A cysteine set between two prolines marks a loop on the UPF0033 domain-containing protein from Acinetobacter. This loop and the neighbouring helices, which carry both hydrophobic and charged side chains, form the site for an 89-residue minibinder.

The target sequence is: MSESNFSVDHEIDARQQPCPMPILMLKRTLKIALQGQILLVKATDPNSQQDLIHFCKIQNLNILQMTQQTNEFHYYIEKS

The starting binder is: SNLNFSRKELRRVANAIVKTLKKNGLYGEARLVRKIAKNMPPATMASDMVDILSKKALKKAAKAMRKQGTAVAREFAKKAEARLAEQAQ

Predicted complex (target, then binder):
């Protein structure tokens, strides 16, 4: 099954992490990411989805794509 | 935190921050603070709350914690003010 064709600069493996850990891991990586770079967040806790979307809105981060692979959610986020 | 505050002390501050955020209509951010208080270790809880909050939420929370005046509240306010100073650059 095909995955997104985005070139990923940073991968954040937040699988098996409860909310809000995926958001905090994203925030940590954003400190070292360059503007325009693409971050992939992998998460499994469905309770983190709305909170992650809200966090990106607050921080003016661009969510390019959200996909689901079985029980795993992928978020492609651009540091704007 | 640097002062090794207990989980109970940190959760009391988190609850006060949640109350402040809700009074200011910042419900989504109040929910995030509550989840940090529930799930994150005491050693990082204050900085995690600072990290997750917007500039507007940080300003409101820092003001409320200065008024509270406990050692834990002062430590949170210090971290929040430092972050606000960084964001002003």
């Amino acid at each position: 099954m095909s995955e997104s064709n985005f070139s990923v600069d940073h991968e954040i493996d937040a699988r098996q992490q409860p909310c809000p850990m995926p958001i905090l891991m994203l925030k940590r990586t954003l400190k070292i990411a360059l503007q325009g770079q693409i971050l992939l967040v992998k998460a499994t806790d469905p309770n983190s989805q709305q909170d992650l979307i809200h966090f990106c809105k607050i921080q003016n981060l661009n969510i390019l794509q959200m996909t689901q692979q079985t029980n795993e959610f992928h978020y492609y986020i651009e540091k704007s | 935190s640097n002062l090794n505050f207990s989980r109970k002390e940190l959760r009391r501050v988190a609850n006060a921050i949640v109350k402040t955020l809700k009074k200011n209509g910042l419900y989504g951010e109040a929910r995030l603070v509550r989840k940090i208080a529930k799930n994150m270790p005491p050693a990082t809880m204050a900085s995690d709350m600072v990290d997750i909050l917007s500039k507007k939420a940080l300003k409101k929370a820092a003001k409320a914690m200065r008024k509270q005046g406990t050692a834990v509240a002062r430590e949170f306010a210090k971290k929040a003010e430092a972050r606000l100073a960084e964001q002003a650059q």

All structures and outcomes here are computed, and none has been checked by experiment. Mutations always belong to the binder, and each design is compared with the baseline, the best design so far.

What do M40Q, I52V and R83E do together? Predicted binding is much stronger, and this design becomes the baseline. The binder's R83, on helix 5, sits near the target's similarly positive K27 and K31, whereas E83 forms salt bridges with both. Loop residue Q40 keeps the contact with target L24 and trades M21 for P20, while V52 on helix 3 only grazes the target patch of I23, L24 and F55 where isoleucine rests. The charge reversal is a plausible cause, but no mutation is tested alone.

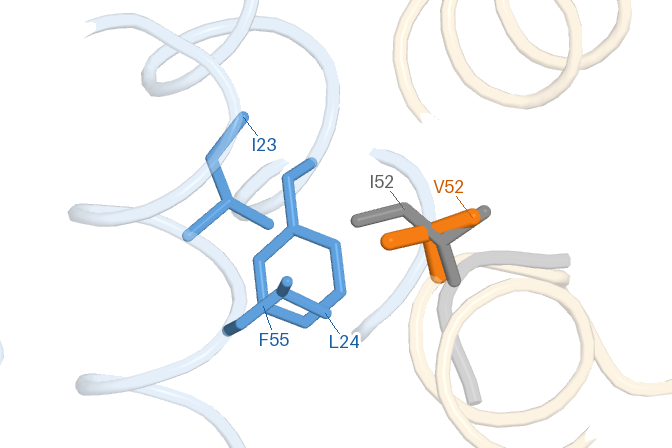
I52V beside target I23, L24 and F55, with the old side chain in gray, the new one in orange and target residues in blue. The close-ups each come from a single predicted structure, whose polar contacts are dashed; the text counts only contacts that most of the models share.

How does V52A fare? It scores below the baseline. Alanine stays just within reach of target F55 and I58 but loses I23 and L24, suggesting that even valine's light hydrophobic contact is useful.

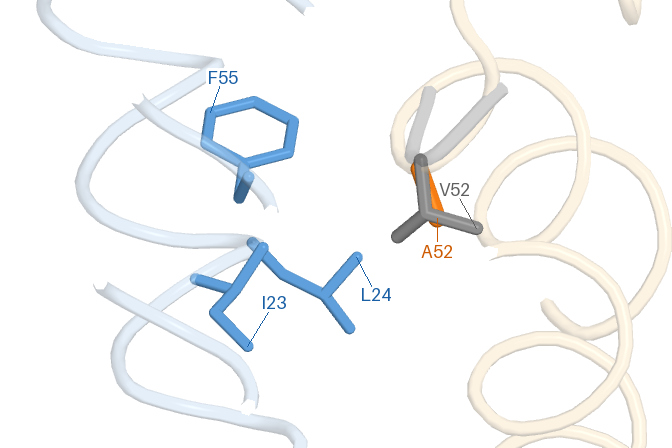
V52A with target I23, L24 and F55.

What about L32R on helix 2? Predicted binding is much weaker. Leucine lies against the target's D51, while arginine forms a salt bridge with it and a hydrogen bond to target H54. Elsewhere, binder Q40 leaves target P20, and the binder's own D51 loses a backbone hydrogen bond to target K27. Fitting the longer side chain may disturb the wider interface.

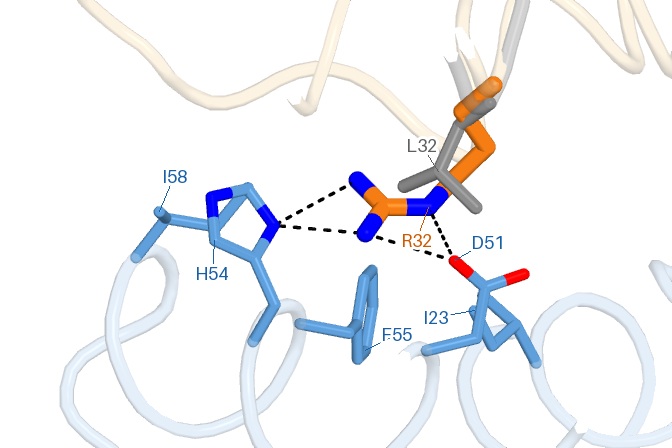
L32R among target I23, D51, H54, F55 and I58.

What happens with G28Y, D51K and V52F? The trio is expected to hurt badly, and the binder has no reliable placement. In the baseline, binder D51 touches target K27 and pairs with K31, so a lysine there could be repelled. Aromatic rings at 28 and 52 might also crowd the target near H54 and F55.

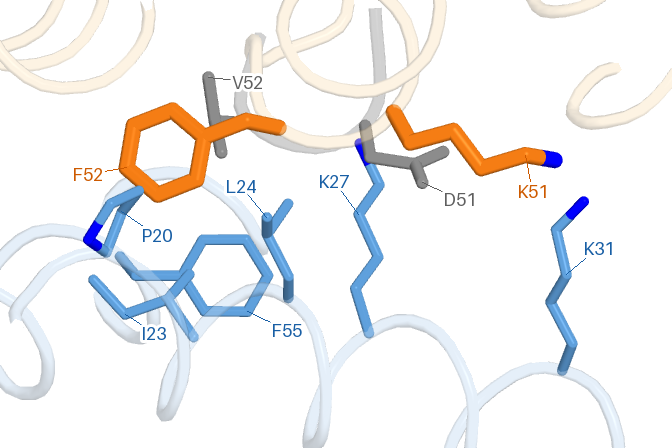
V52F and D51K with target residues including L24, K27, K31 and F55.

Where do R31K, K35R and V52K land? They score far below the baseline, with the binding arrangement uncertain. The binder's R31 and K35 both form salt bridges with target D51, and the swaps keep their charge while altering their shape. V52K brings a charge to a hydrophobic patch, which could be costly, though the effects cannot be separated.

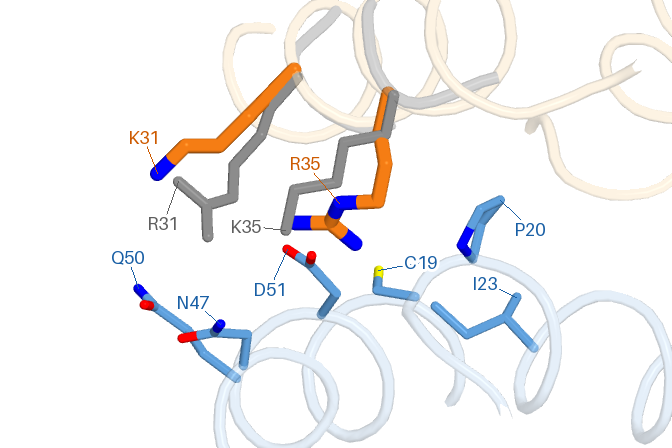
K35R and R31K laid onto the earlier design's pose, near target C19, N47, Q50 and D51.

What is the effect of E29L on helix 2? It weakens predicted binding sharply. Both side chains rest on target I58, but the binder loses two other contacts, Q40 with target P20 and S54 with I58. The local packing does not explain why glutamate is preferred.

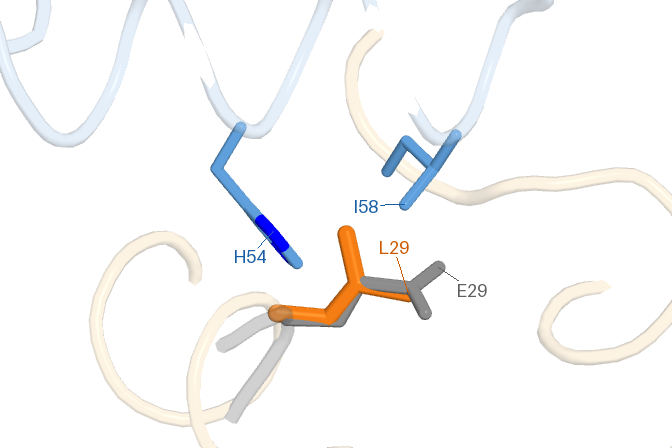
E29L next to target H54 and I58.

And D48L on helix 3? This mutation scores far below the baseline. Aspartate sits against target L24, seemingly a natural partner for leucine, yet no dependable complex emerges. The acid may matter because the target's positive R28 is nearby.

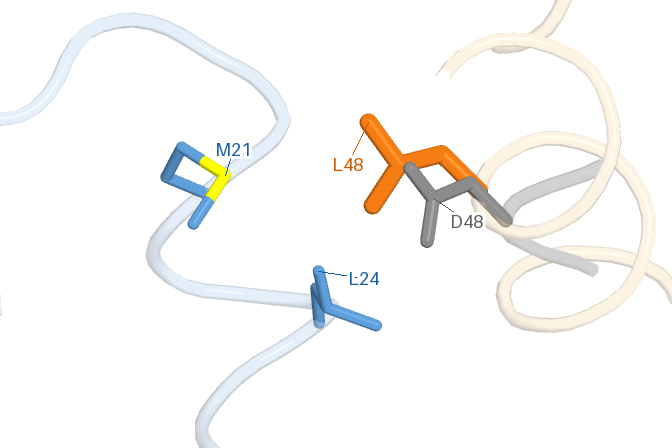
D48L with target M21 and L24.

How does the binder's loop respond to Q40Y? Predicted binding is far weaker. Tyrosine retains glutamine's contacts with target P20 and L24, adds M21, and hydrogen bonds to the backbone of P18 and M21. However, binder N39 loses its hydrogen bond to the backbone of target C19, which may be worth more than the additions.

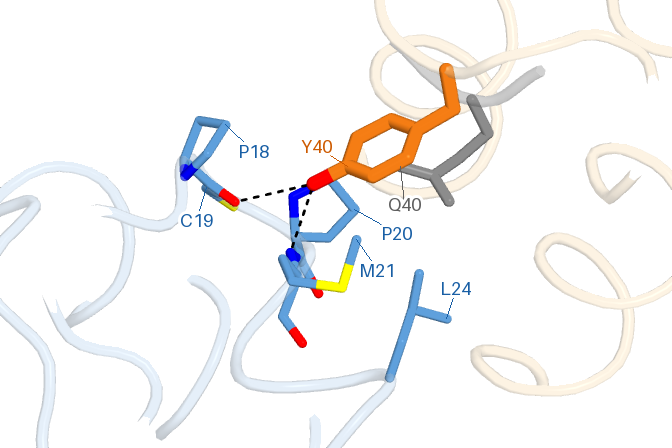
Q40Y alongside target P18, C19, P20, M21 and L24.

What comes of combining R31L, D48E and E86Q? The design falls well below the baseline and cannot be positioned with confidence. Leucine cannot make the binder's R31 salt bridge to target D51, glutamate lengthens the side chain beside target L24, and E86Q removes an acid near target K31. Any of these could contribute.

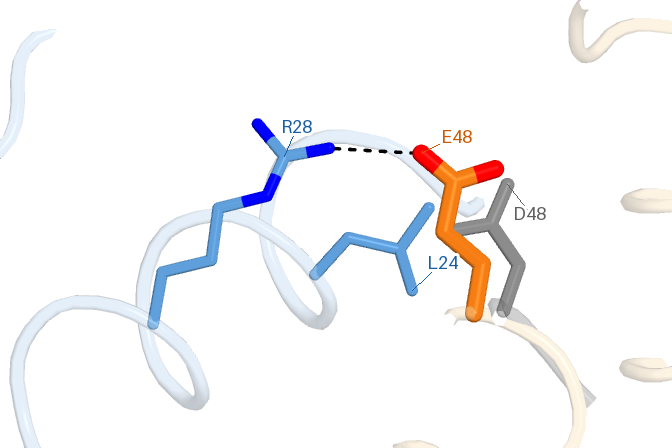
D48E near target L24 and R28.

What do K35E, D51L and E83S change? Predicted binding is weaker. Binder E35 still touches target C19, and L51 still touches target K27, but the salt bridges from all three positions disappear, and S83 has no lasting contact. The result fits a need for matched charges, without showing which matters most.

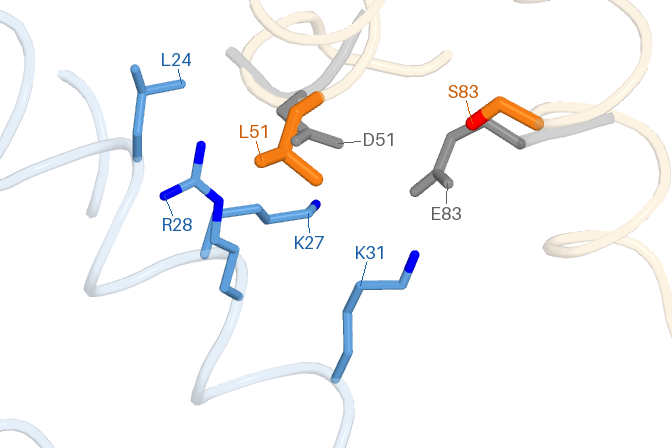
D51L and E83S with target L24, K27, R28 and K31.

How about G28D, L53T and E83Y? Together they are expected to hurt considerably. Binder D28 gains packing against target H54, and T53 makes a backbone hydrogen bond to target Q59. But Y83 offers only a hydrogen bond to target K27 in place of the salt bridges, and binder N39 and D51 lose their hydrogen bonds. The losses apparently outweigh the gains.

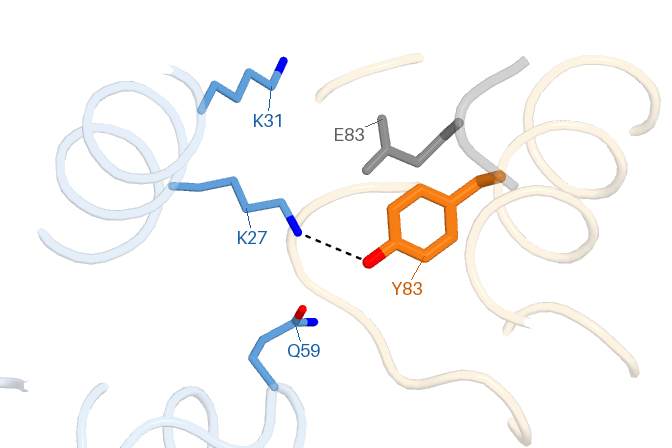
E83Y beside target K27, K31 and Q59.

What does I36V do on helix 2? Predicted binding is stronger, so V36 joins Q40, V52 and E83 in the new baseline. Valine is one carbon smaller and rests on target P20 just as isoleucine does, while binder D51 loses its backbone hydrogen bond to target K27. An easier fit against the proline is possible, but the contacts do not explain the gain.

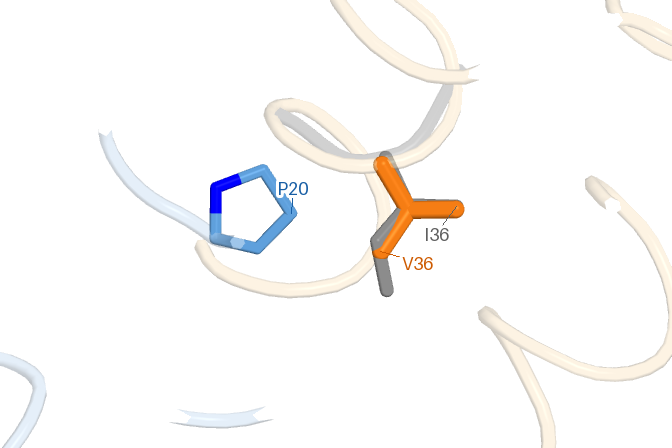
I36V against target P20.

What follows from Q40W, L53H and E83Y? The design scores far below the new baseline, with no trustworthy model of the complex. It puts bulky rings where binder Q40 meets target P20 and L24 and where L53 makes a backbone hydrogen bond to target Q59. It also removes the acid facing target K27 and K31, so both crowding and lost charge are candidates.

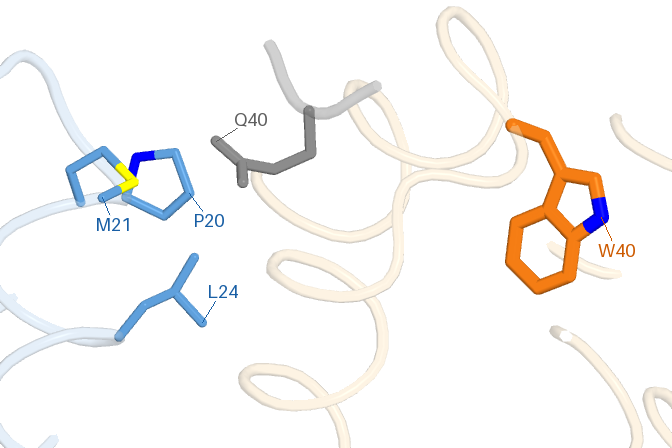
Q40W laid onto the earlier design's pose, with target P20, M21 and L24.

How do M49I, A57S and A61V compare? Predicted binding is essentially unchanged, and they are not carried forward. These positions on helices 3 and 4 make no consistent target contact before or after, which probably explains their tolerance.

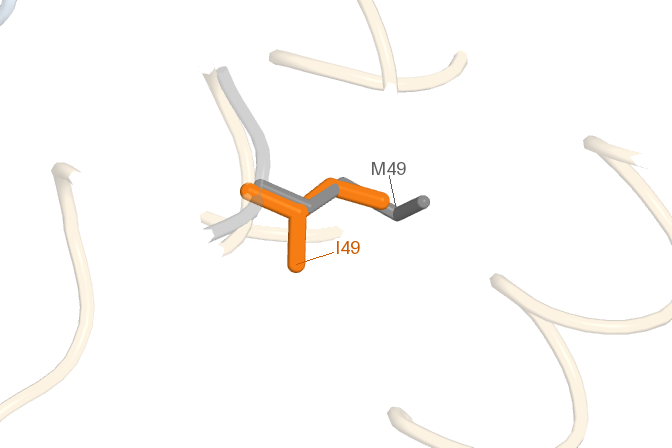
M49I, with no target residue close enough to be drawn.

What happens with E29Y, D51L and E83A? Predicted binding is much weaker, and the binder's placement is unclear. Three acids go at once, from beside target I58, K27 and K31. Lost attraction to the lysines may contribute, as may the ring at 29.

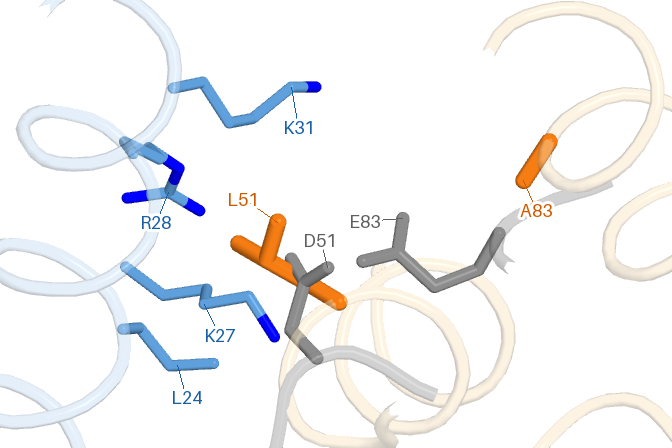
D51L and E83A near target L24, K27, R28 and K31.

What does E29W do alone? It is expected to hurt greatly. Glutamate lies on target I58, whereas tryptophan yields no convincing arrangement. Taken with E29L, this suggests that the position favors an acidic or polar side chain despite its hydrophobic neighbour.

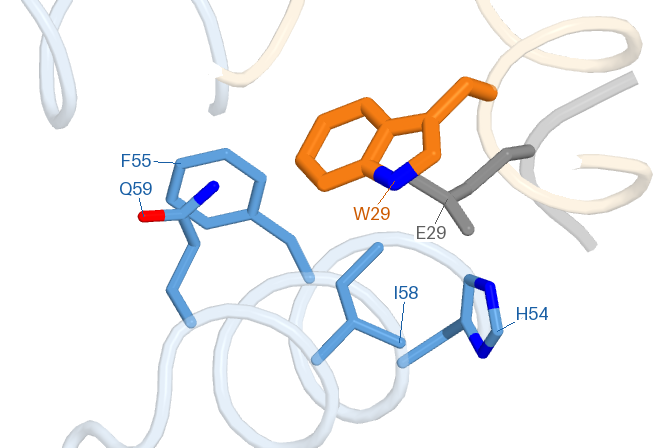
E29W with target H54, F55, I58 and Q59.

And what of L53R, in the loop after helix 3? It scores far below the baseline and leaves the complex poorly defined. Leucine's hydrogen bond to target Q59 uses the backbone, which arginine also has, so that contact alone does not explain the drop. Leucine may help hold the loop in shape.

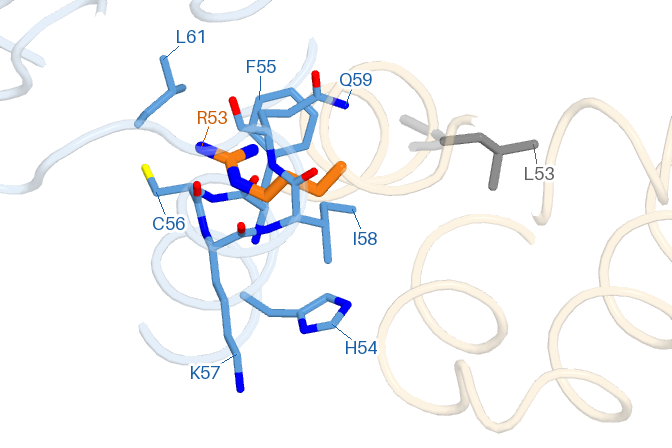
L53R laid onto the earlier design's pose, near target residues including F55, I58 and Q59.

The best design overall carries I36V, M40Q, I52V and R83E. Its interface is modelled confidently, and its predicted binding is much stronger than that of the starting binder.

Its sequence is: SNLNFSRKELRRVANAIVKTLKKNGLYGEARLVRKVAKNQPPATMASDMVDVLSKKALKKAAKAMRKQGTAVAREFAKKAEAELAEQAQ

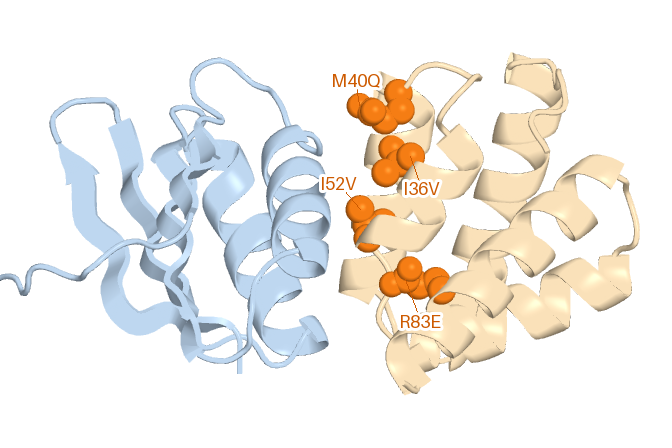
The final complex, with the target in pale blue, the binder in pale orange and side chains that differ from the start as orange spheres.

The predictions favor a binder that matches both charged regions of this target. Binder R31 and K35 supply positive charge to target D51. Acids face the target's basic patch, with E83 pairing with K27 and K31, E86 with K31 and D48 with R28, while the binder's D51 rests against K27.

At the target's cysteine loop, they favor a compact V36 and a slender Q40 against P20, with N39 hydrogen bonding to the C19 backbone. Along the target's helices, the preferred binder residues are glutamate at 29, leucine at 32 and 53, and valine over alanine at 52. The changes to avoid are hydrophobic replacements for the acids at 29 and 48, arginine at 32 or 53, and an aromatic ring at 40, even when such a change adds contacts to the model.